Student: The target is a DUF2169 domain-containing protein from Burkholderiales.

Target sequence: MRNDPTSWRWLPGRRVPGHGVASGGAADSPYPAGTIALQAPFFRARGVDLSPYFQGTLNVDLAPHLPPAVRPVFDGRLRWFGELEERFLLMPVALRHAGIVHEGLWYYPHPETKPAHFQRPTVVELLLPFIPDLALQAQVEVGFPGAG

Starting minibinder: MKLKSEFKSGSPFLDGGIAYVETKTSWIYAVMAGDQDDPYYFIVTVDKKTKKPSYSTIPITDIDKPPEFLKNARPISDDELEEFLKLLEKIFQ

In silico complex, binder last:
């Protein structure tokens, strides 16, 4: 049995488009492939398996709420492309939409090593299975495990 | 729950996001990329004769209906991943 979502804190949110890194600054990004897919083997080597998820983010704006503190399952630095070393946090998370709960990870490139990856503090970037019926601007709920 | 796909042996992207297919003329590496509202395949093709790499993108409009050349794709091996990362550095440095 997976974690019981009734013990989680659920916040309402709205699906928003990804920010400019995923678009590759149009055709000009220094990261031409999806960064998640390139990072996934390095996360796997550190004991975190991203294979259940689509190798790109699904972004949710929780405004006016801020996401709560969540104990990460990963907090570490990766050298995943060239000489770039970046700090990432991954936290358990769930998304509920149309009565269906999808479990995944809250993906957080830490701004101390990634200043160009700016994101509003109310927006969470989620790694989830691909959800084909979830339109932009759809109302969703995001579940966070207790902070403990 | 996984979606059923038309890949011959299930989706090669579920186990790490990078797939490999070899054709008569090319070595091909494929990555599902983008965010979920604008997904695409990022494709690196290496011509076997010239060893020259090139890249392209193909929008994903139906995750269960891959392009024909990807239907025989398999997950990338560790050696192939290492080679793919070197190709990306060469193309985009």

All structures and outcomes here come from computation, not from experiment.

The first round is T25D, at a binder loop residue with no steady target contact. Before I put it on the order sheet, does it hurt binding?

Tutor: No, it is predicted to help, and it becomes the running best. D25 makes no steady contact either, but the pose shifts and binder I18 now rests against target A37. Any benefit is presumably indirect.

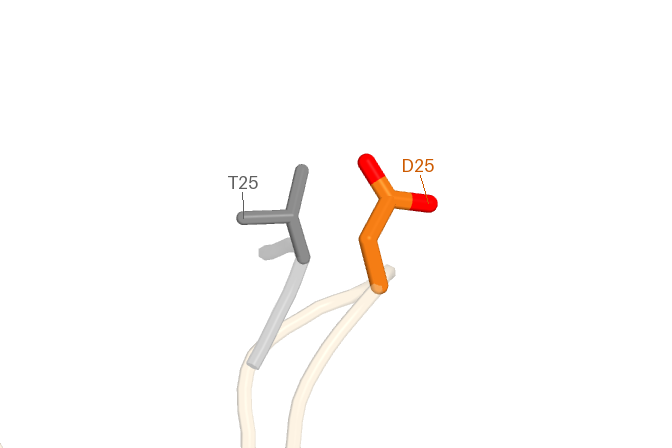
T25D, with the old side chain gray and the new one orange; target residues, blue in close-ups, are too distant to appear here. Dashes in these pictures mark polar contacts in a single prediction; some don't hold up in repeat predictions, and the text doesn't count them.

Student: Next come G16M, I18L, D37Y and F42H together. G16 grazes target Q55, I18 touches target A37 and L38, and F42 has no steady partner. D37 contacts target L136 and hydrogen-bonds to the target's G18 backbone. Estimate whether the set improves, impairs or maintains binding.

Tutor: It likely impairs binding, so it is dropped. Y37 reaches target R15, L58, I131 and L134, H42 meets target P32 and A33, L18 keeps the same partners, and M16 has none. However, the shifted binder loses contacts, including D35's hydrogen bond to target T57. Those losses may outweigh the gains, though no single replacement can be blamed.

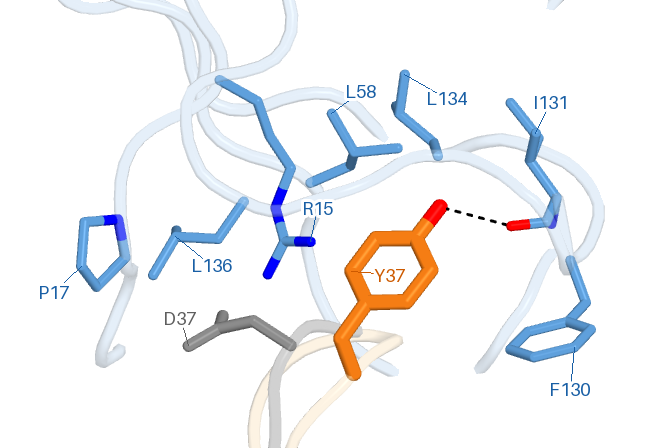
D37Y with target R15, L58, I131, L134 and L136.

Student: Consider D15N, Y55I, L81Y and L85V. The old residues touch target R44, A27, P41 and F42, respectively. Describe how this variant binds compared with the running best.

Tutor: It is predicted to bind more tightly, and all four are carried forward. N15 lies against target P52, Y53 and P129 and hydrogen-bonds to the backbone of target P52 and F130. Y81 meets target R44, V85 meets target P41, and I55 only brushes target P32.

In the shifted pose, binder G16 forms backbone hydrogen bonds with target S51 and Y53, as binder G34 does with target Q55. A neutral amide may settle against the target's backbone more easily than aspartate, but the credit belongs to the group.

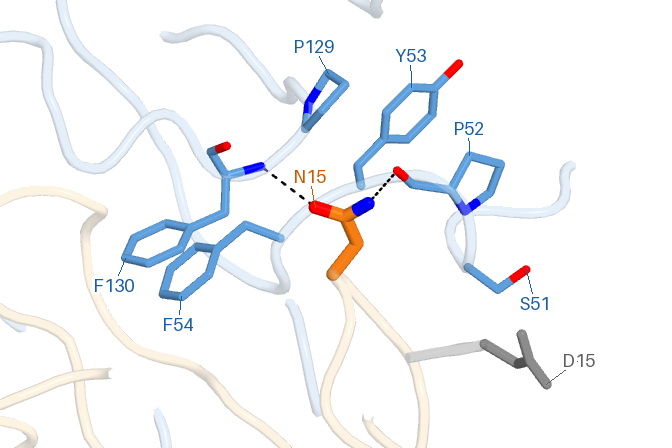
D15N, with the old binder laid onto the new pose, beside target P52, Y53, P129 and F130.

Student: Binder P39, in the third strand, sits against target F54 and F130. Where does P39Y stand relative to the running best?

Tutor: Behind it in predicted binding, so proline stays. Tyrosine touches the same rings, but binder N15 loses its hydrogen bond to target P52 and binder E89 leaves target F81. Compact, rigid proline probably fits with less disturbance.

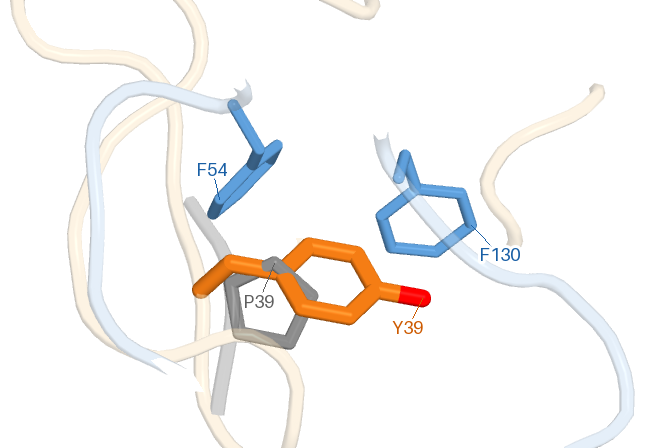
P39Y with target F54 and F130.

Student: G16A changes the loop glycine whose backbone bonds with target S51 and Y53. Does this variant retain less affinity than the running best?

Tutor: Yes, it is expected to retain less, and glycine stays. A16 merely grazes target A37, the pose moves, and neighbouring binder N15 loses target P52 and Y53. The loop may need a backbone shape or close approach that even a methyl group hinders.

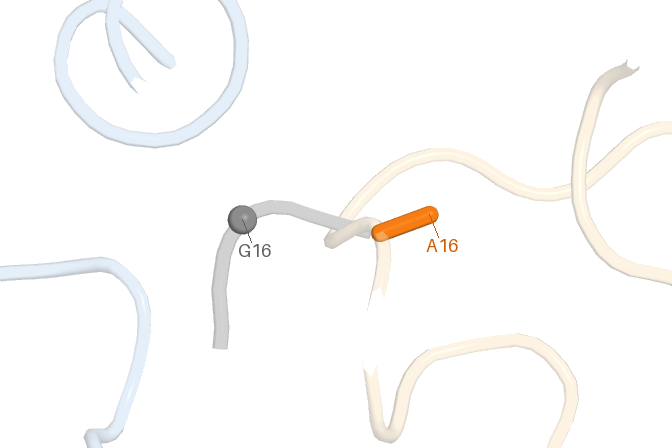
G16A, with the old binder laid onto the new pose and no target residue near enough to draw.

Student: L88, on the binder's second helix, contacts target L38 and F81. Before I order L88I, does it hurt binding?

Tutor: Yes, predicted binding suffers badly, so leucine stays. I88 keeps target L38, but both it and binder E89 lose target F81. Isoleucine is similarly hydrophobic yet branches closer to the backbone, which suggests that shape matters here.

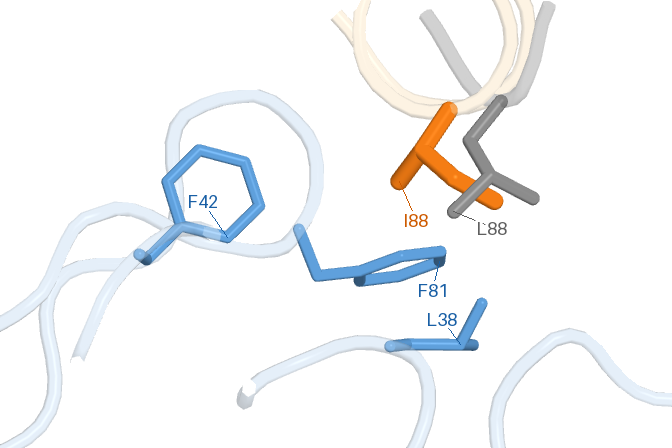
L88I with target L38, F42 and F81.

Student: This round combines Q36L, F42L, I63L and L88E. Q36 nestles against target F54, L58 and F130 and hydrogen-bonds to the target backbone at T57, L128, P129 and I131. F42 touches target A33 and L38, I63 target F130, and L88 target L38 and F81. Estimate the effect on binding.

Tutor: It likely impairs binding severely, and the set is discarded. No reliable pose emerges, so the new contacts are unknown. Removing glutamine's hydrogen-bonding amide and putting a charge on a hydrophobic patch are both plausible causes.

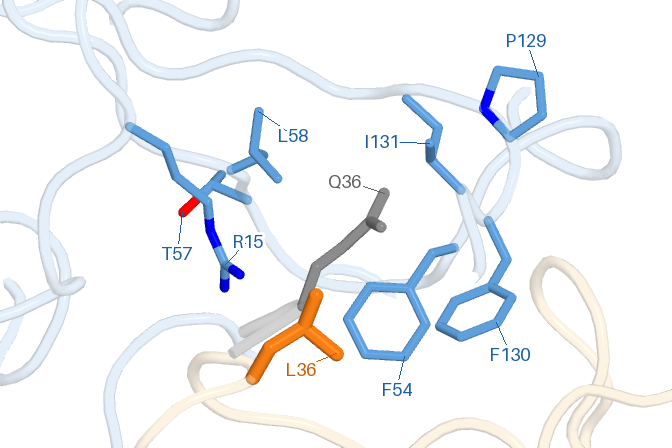
Q36L with target F54, T57, L58, P129, F130 and I131.

Student: K4, on the binder's first helix, has no lasting target contact. Describe how K4H binds compared with the running best.

Tutor: It is predicted to bind about as well, and is not adopted. Histidine also stays clear of the target, which probably explains the indifference.

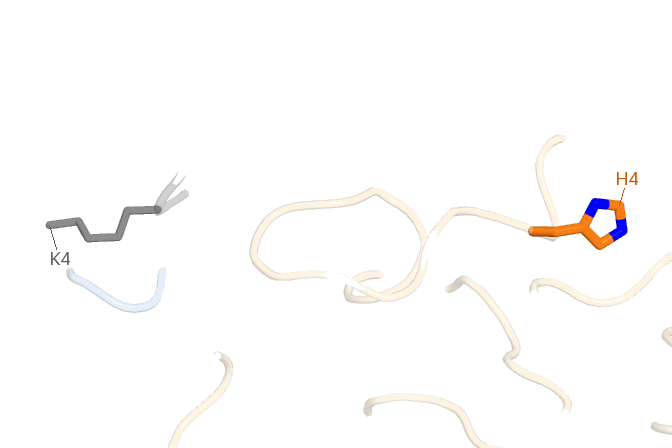
K4H, with the old binder laid onto the new pose and no target residue in drawing range.

Student: Y20, in the binder's first strand, also lacks a steady target partner. Where does Y20K stand against the running best?

Tutor: Ahead in predicted binding, so it becomes the running best. Lysine makes no steady target contact either, and the contacts do not explain the gain.

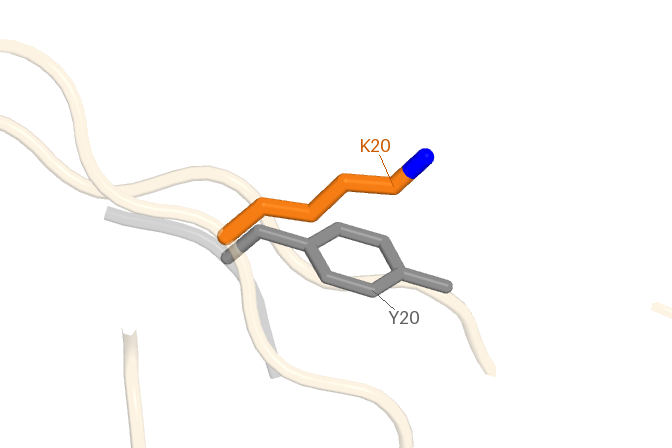
Y20K, with no target residue close enough to show.

Student: F84 is on the binder's second helix, without a stable target contact. Does F84Y retain less affinity?

Tutor: No, its expected affinity is about the same, and the running best stands. Binder E89 slips off target F81, while the added hydroxyl finds no target partner and so seems to offer nothing.

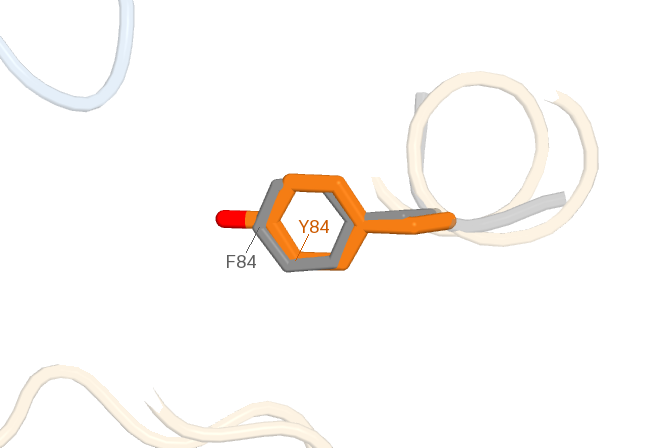
F84Y, with no target residue near enough to draw.

Student: Now take G16Q, Q36V, Y81H and E89V. G16 bonds with target S51 and Y53, and Q36 has its network around target T57 and F130. Y81 touches target P41 and R44, and E89 target F81. Before I order these, do they hurt binding?

Tutor: Yes, computed binding suffers greatly, and none is kept. V36 still touches target F54 and L58 but makes none of glutamine's hydrogen bonds. Q16 loses the backbone pairing, and binder N15 comes away from target P52, Y53 and P129. H81 contacts target L38 and P41, and V89 target F81 and G82. The lost loop bonds probably matter, though the replacements cannot be separated.

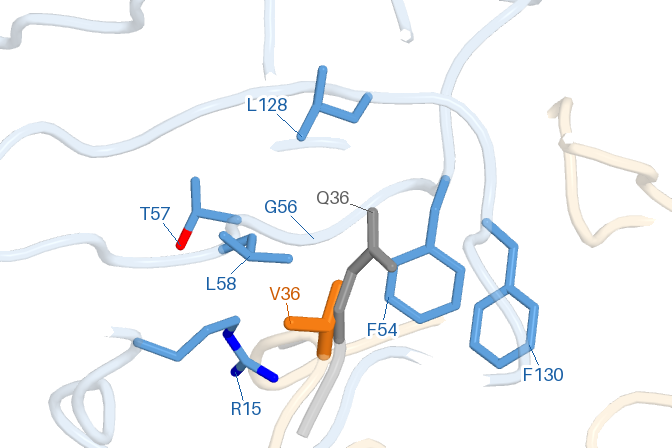
Q36V with target F54, T57, L58, L128 and F130.

Student: L88Y replaces the leucine lying against target L38 and F81. Estimate whether it improves, impairs or maintains binding.

Tutor: It likely impairs binding sharply, so leucine remains. Tyrosine keeps both partners and adds target P32 and A33, with a hydrogen bond to the latter's backbone. Yet the pose shifts, and binder N15 loses its packing on target P52, Y53 and P129. The larger ring appears to gain local contacts at the expense of the overall fit.

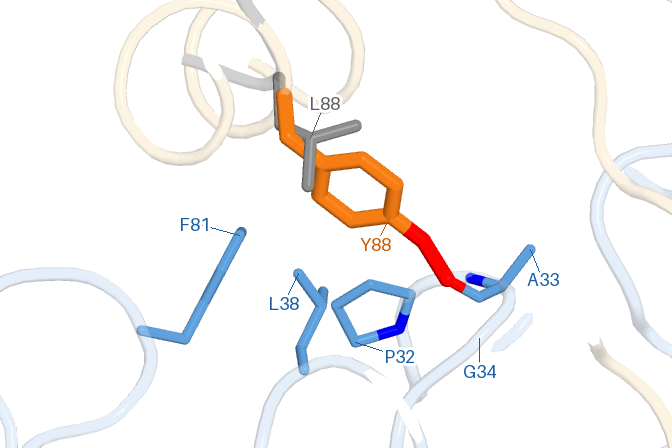
L88Y, with the old binder laid onto the new pose, among target P32, A33, L38 and F81.

Student: S5, on the binder's first helix, has no regular contact with the target. Describe how S5E binds by comparison.

Tutor: It is modelled as binding much like the running best, which stays. Binder D37 loses its packing on target P17, but E5 has no partner and is probably too remote to matter.

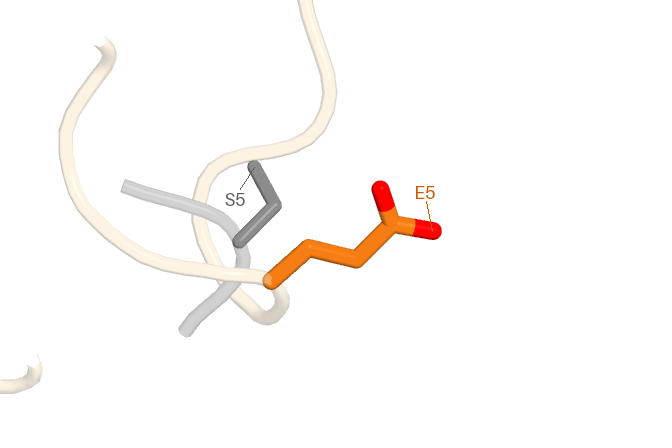
S5E, with no target residue in drawing range.

Student: Binder Y81, on the second helix, leans on target P41 and R44. Where does Y81D stand relative to the running best?

Tutor: Far behind in the predictions, so tyrosine stays. D81 forms a salt bridge with target R44, but the ring's packing goes, as does binder D78's bridge to that arginine. The pose shifts and binder M32 leaves target F130. The replacement seems to trade one salt bridge for another while giving up a broad contact surface.

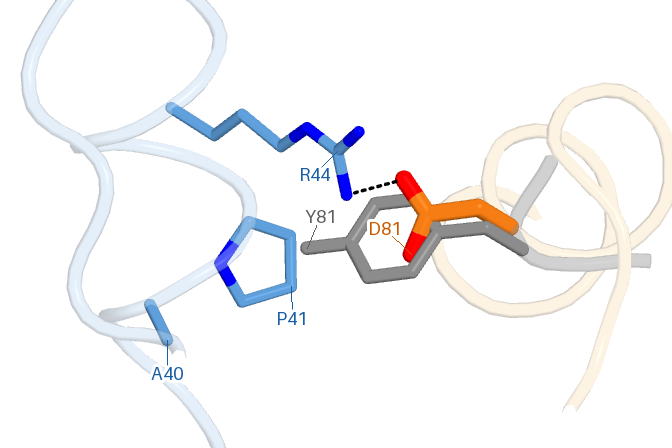
Y81D with target A40, P41 and R44.

Student: Next are L14K, Y81Q, E89Q and F92L. L14 has no steady partner, Y81 touches target P41 and R44, E89 target F81, and F92 target Y31, L38 and F81. Does this variant retain less affinity?

Tutor: Yes, it is predicted to retain far less, and is set aside. K14 only skims target S51, Q81 target P41 and R44, and Q89 target F42. L92 touches target P32 and F81 in a shifted pose. Losing two aromatic rings may loosen the helix's packing, but neither is tested alone here.

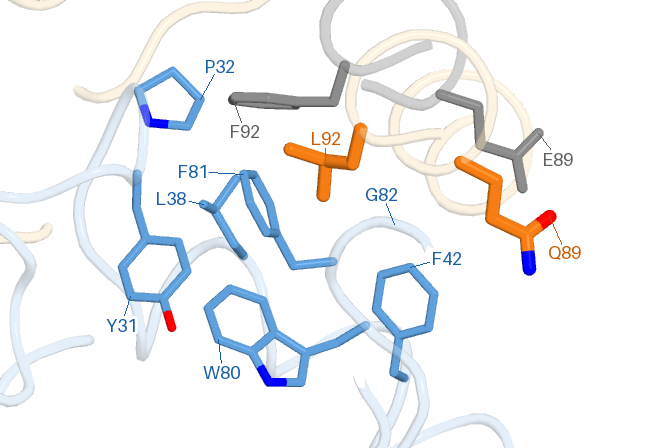
F92L and E89Q with target Y31, P32, L38, F42 and F81.

Student: E89K reverses the charge of a helix residue resting on target F81. Before it goes on the order sheet, does it hurt binding?

Tutor: No, it is essentially neutral in the prediction, and the running best is unchanged. K89 just brushes target F42. As the pose shifts, binder L88 loses target F81 while binder F92 gains target P32, perhaps in compensation. A negative charge here appears dispensable.

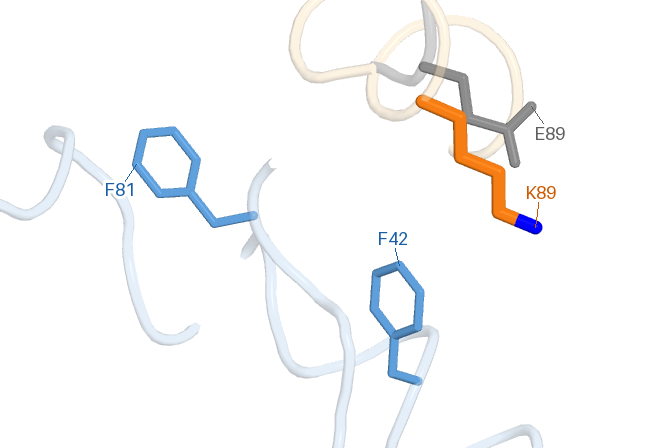
E89K with target F42 and F81.

Student: Binder G34, in a loop, makes backbone hydrogen bonds with target A33 and Q55. Estimate what G34S does to binding.

Tutor: It likely impairs binding drastically, so glycine stays. The variant has no dependable pose to inspect. My inference is that a side chain either crowds this close approach or disfavors the backbone shape it needs.

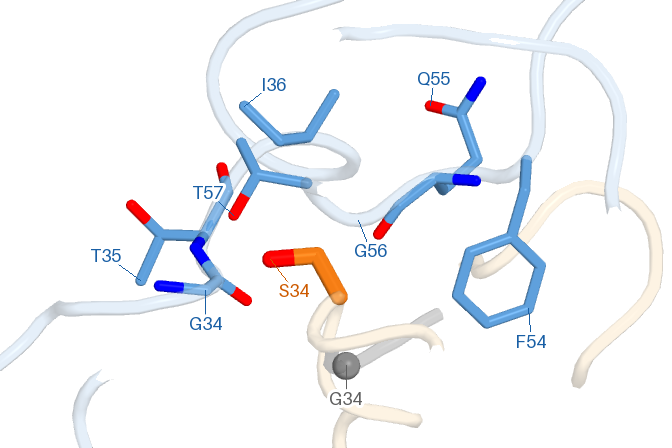
Binder G34S with target G34, T35, F54, Q55 and T57.

Student: F13 is a binder loop residue with no persistent target contact. Describe how F13L binds compared with the running best.

Tutor: Its predicted binding is about the same, and it is not adopted. L13 has no steady partner either, which may explain the tolerance, although binder Y40 loses a hydrogen bond to the backbone of target G34.

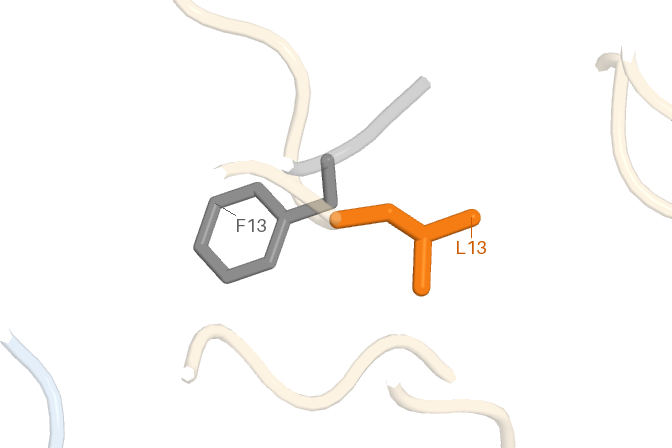
F13L, with no target residue close enough to show.

Student: Which design is best overall?

Tutor: The one carrying D15N, Y20K, T25D, Y55I, L81Y and L85V. It is predicted to bind far better than the start, with a confidently modelled interface.

Final sequence: MKLKSEFKSGSPFLNGGIAKVETKDSWIYAVMAGDQDDPYYFIVTVDKKTKKPSISTIPITDIDKPPEFLKNARPISDDEYEEFVKLLEKIFQ

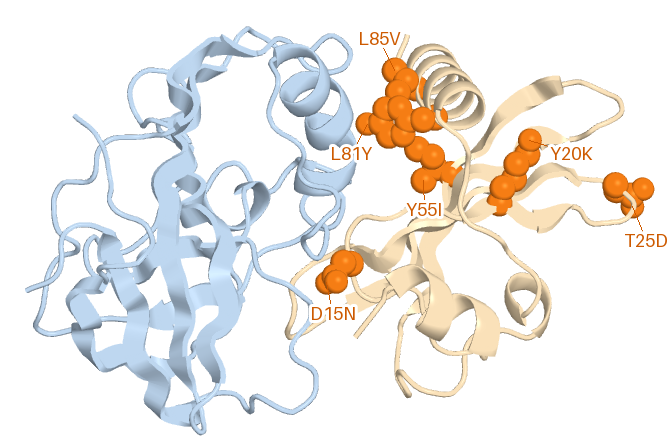
The final complex, with the target pale blue, the binder pale orange and side chains that differ from the start as orange spheres.

Student: What does this target want from a binder?

Tutor: The predictions favor loops that hydrogen-bond to its backbone. That means glycine at binder positions 16 and 34, where even a small side chain is costly. The amides of binder N15 and Q36 add bonds around target F130, though both are only changed in groups. Binder M32, compact P39 and I63 supply hydrophobic cover for the patch formed by target F54 and F130.

On the binder's second helix, the predictions favor aromatic Y81 against target P41 and R44, with acidic D78 pairing with that arginine. They favor leucine specifically at binder position 88, against target L38 and F81, which the ring of binder F92 also covers. Binder positions 4, 5, 13, 84 and 89 tolerate the single replacements tried.

They disfavor side chains at the two glycines, tyrosine at 39, a reshaped or enlarged residue at 88, and trading the ring at 81 for an acid. A new contact is a poor bargain when it displaces the ones already holding the binder in place.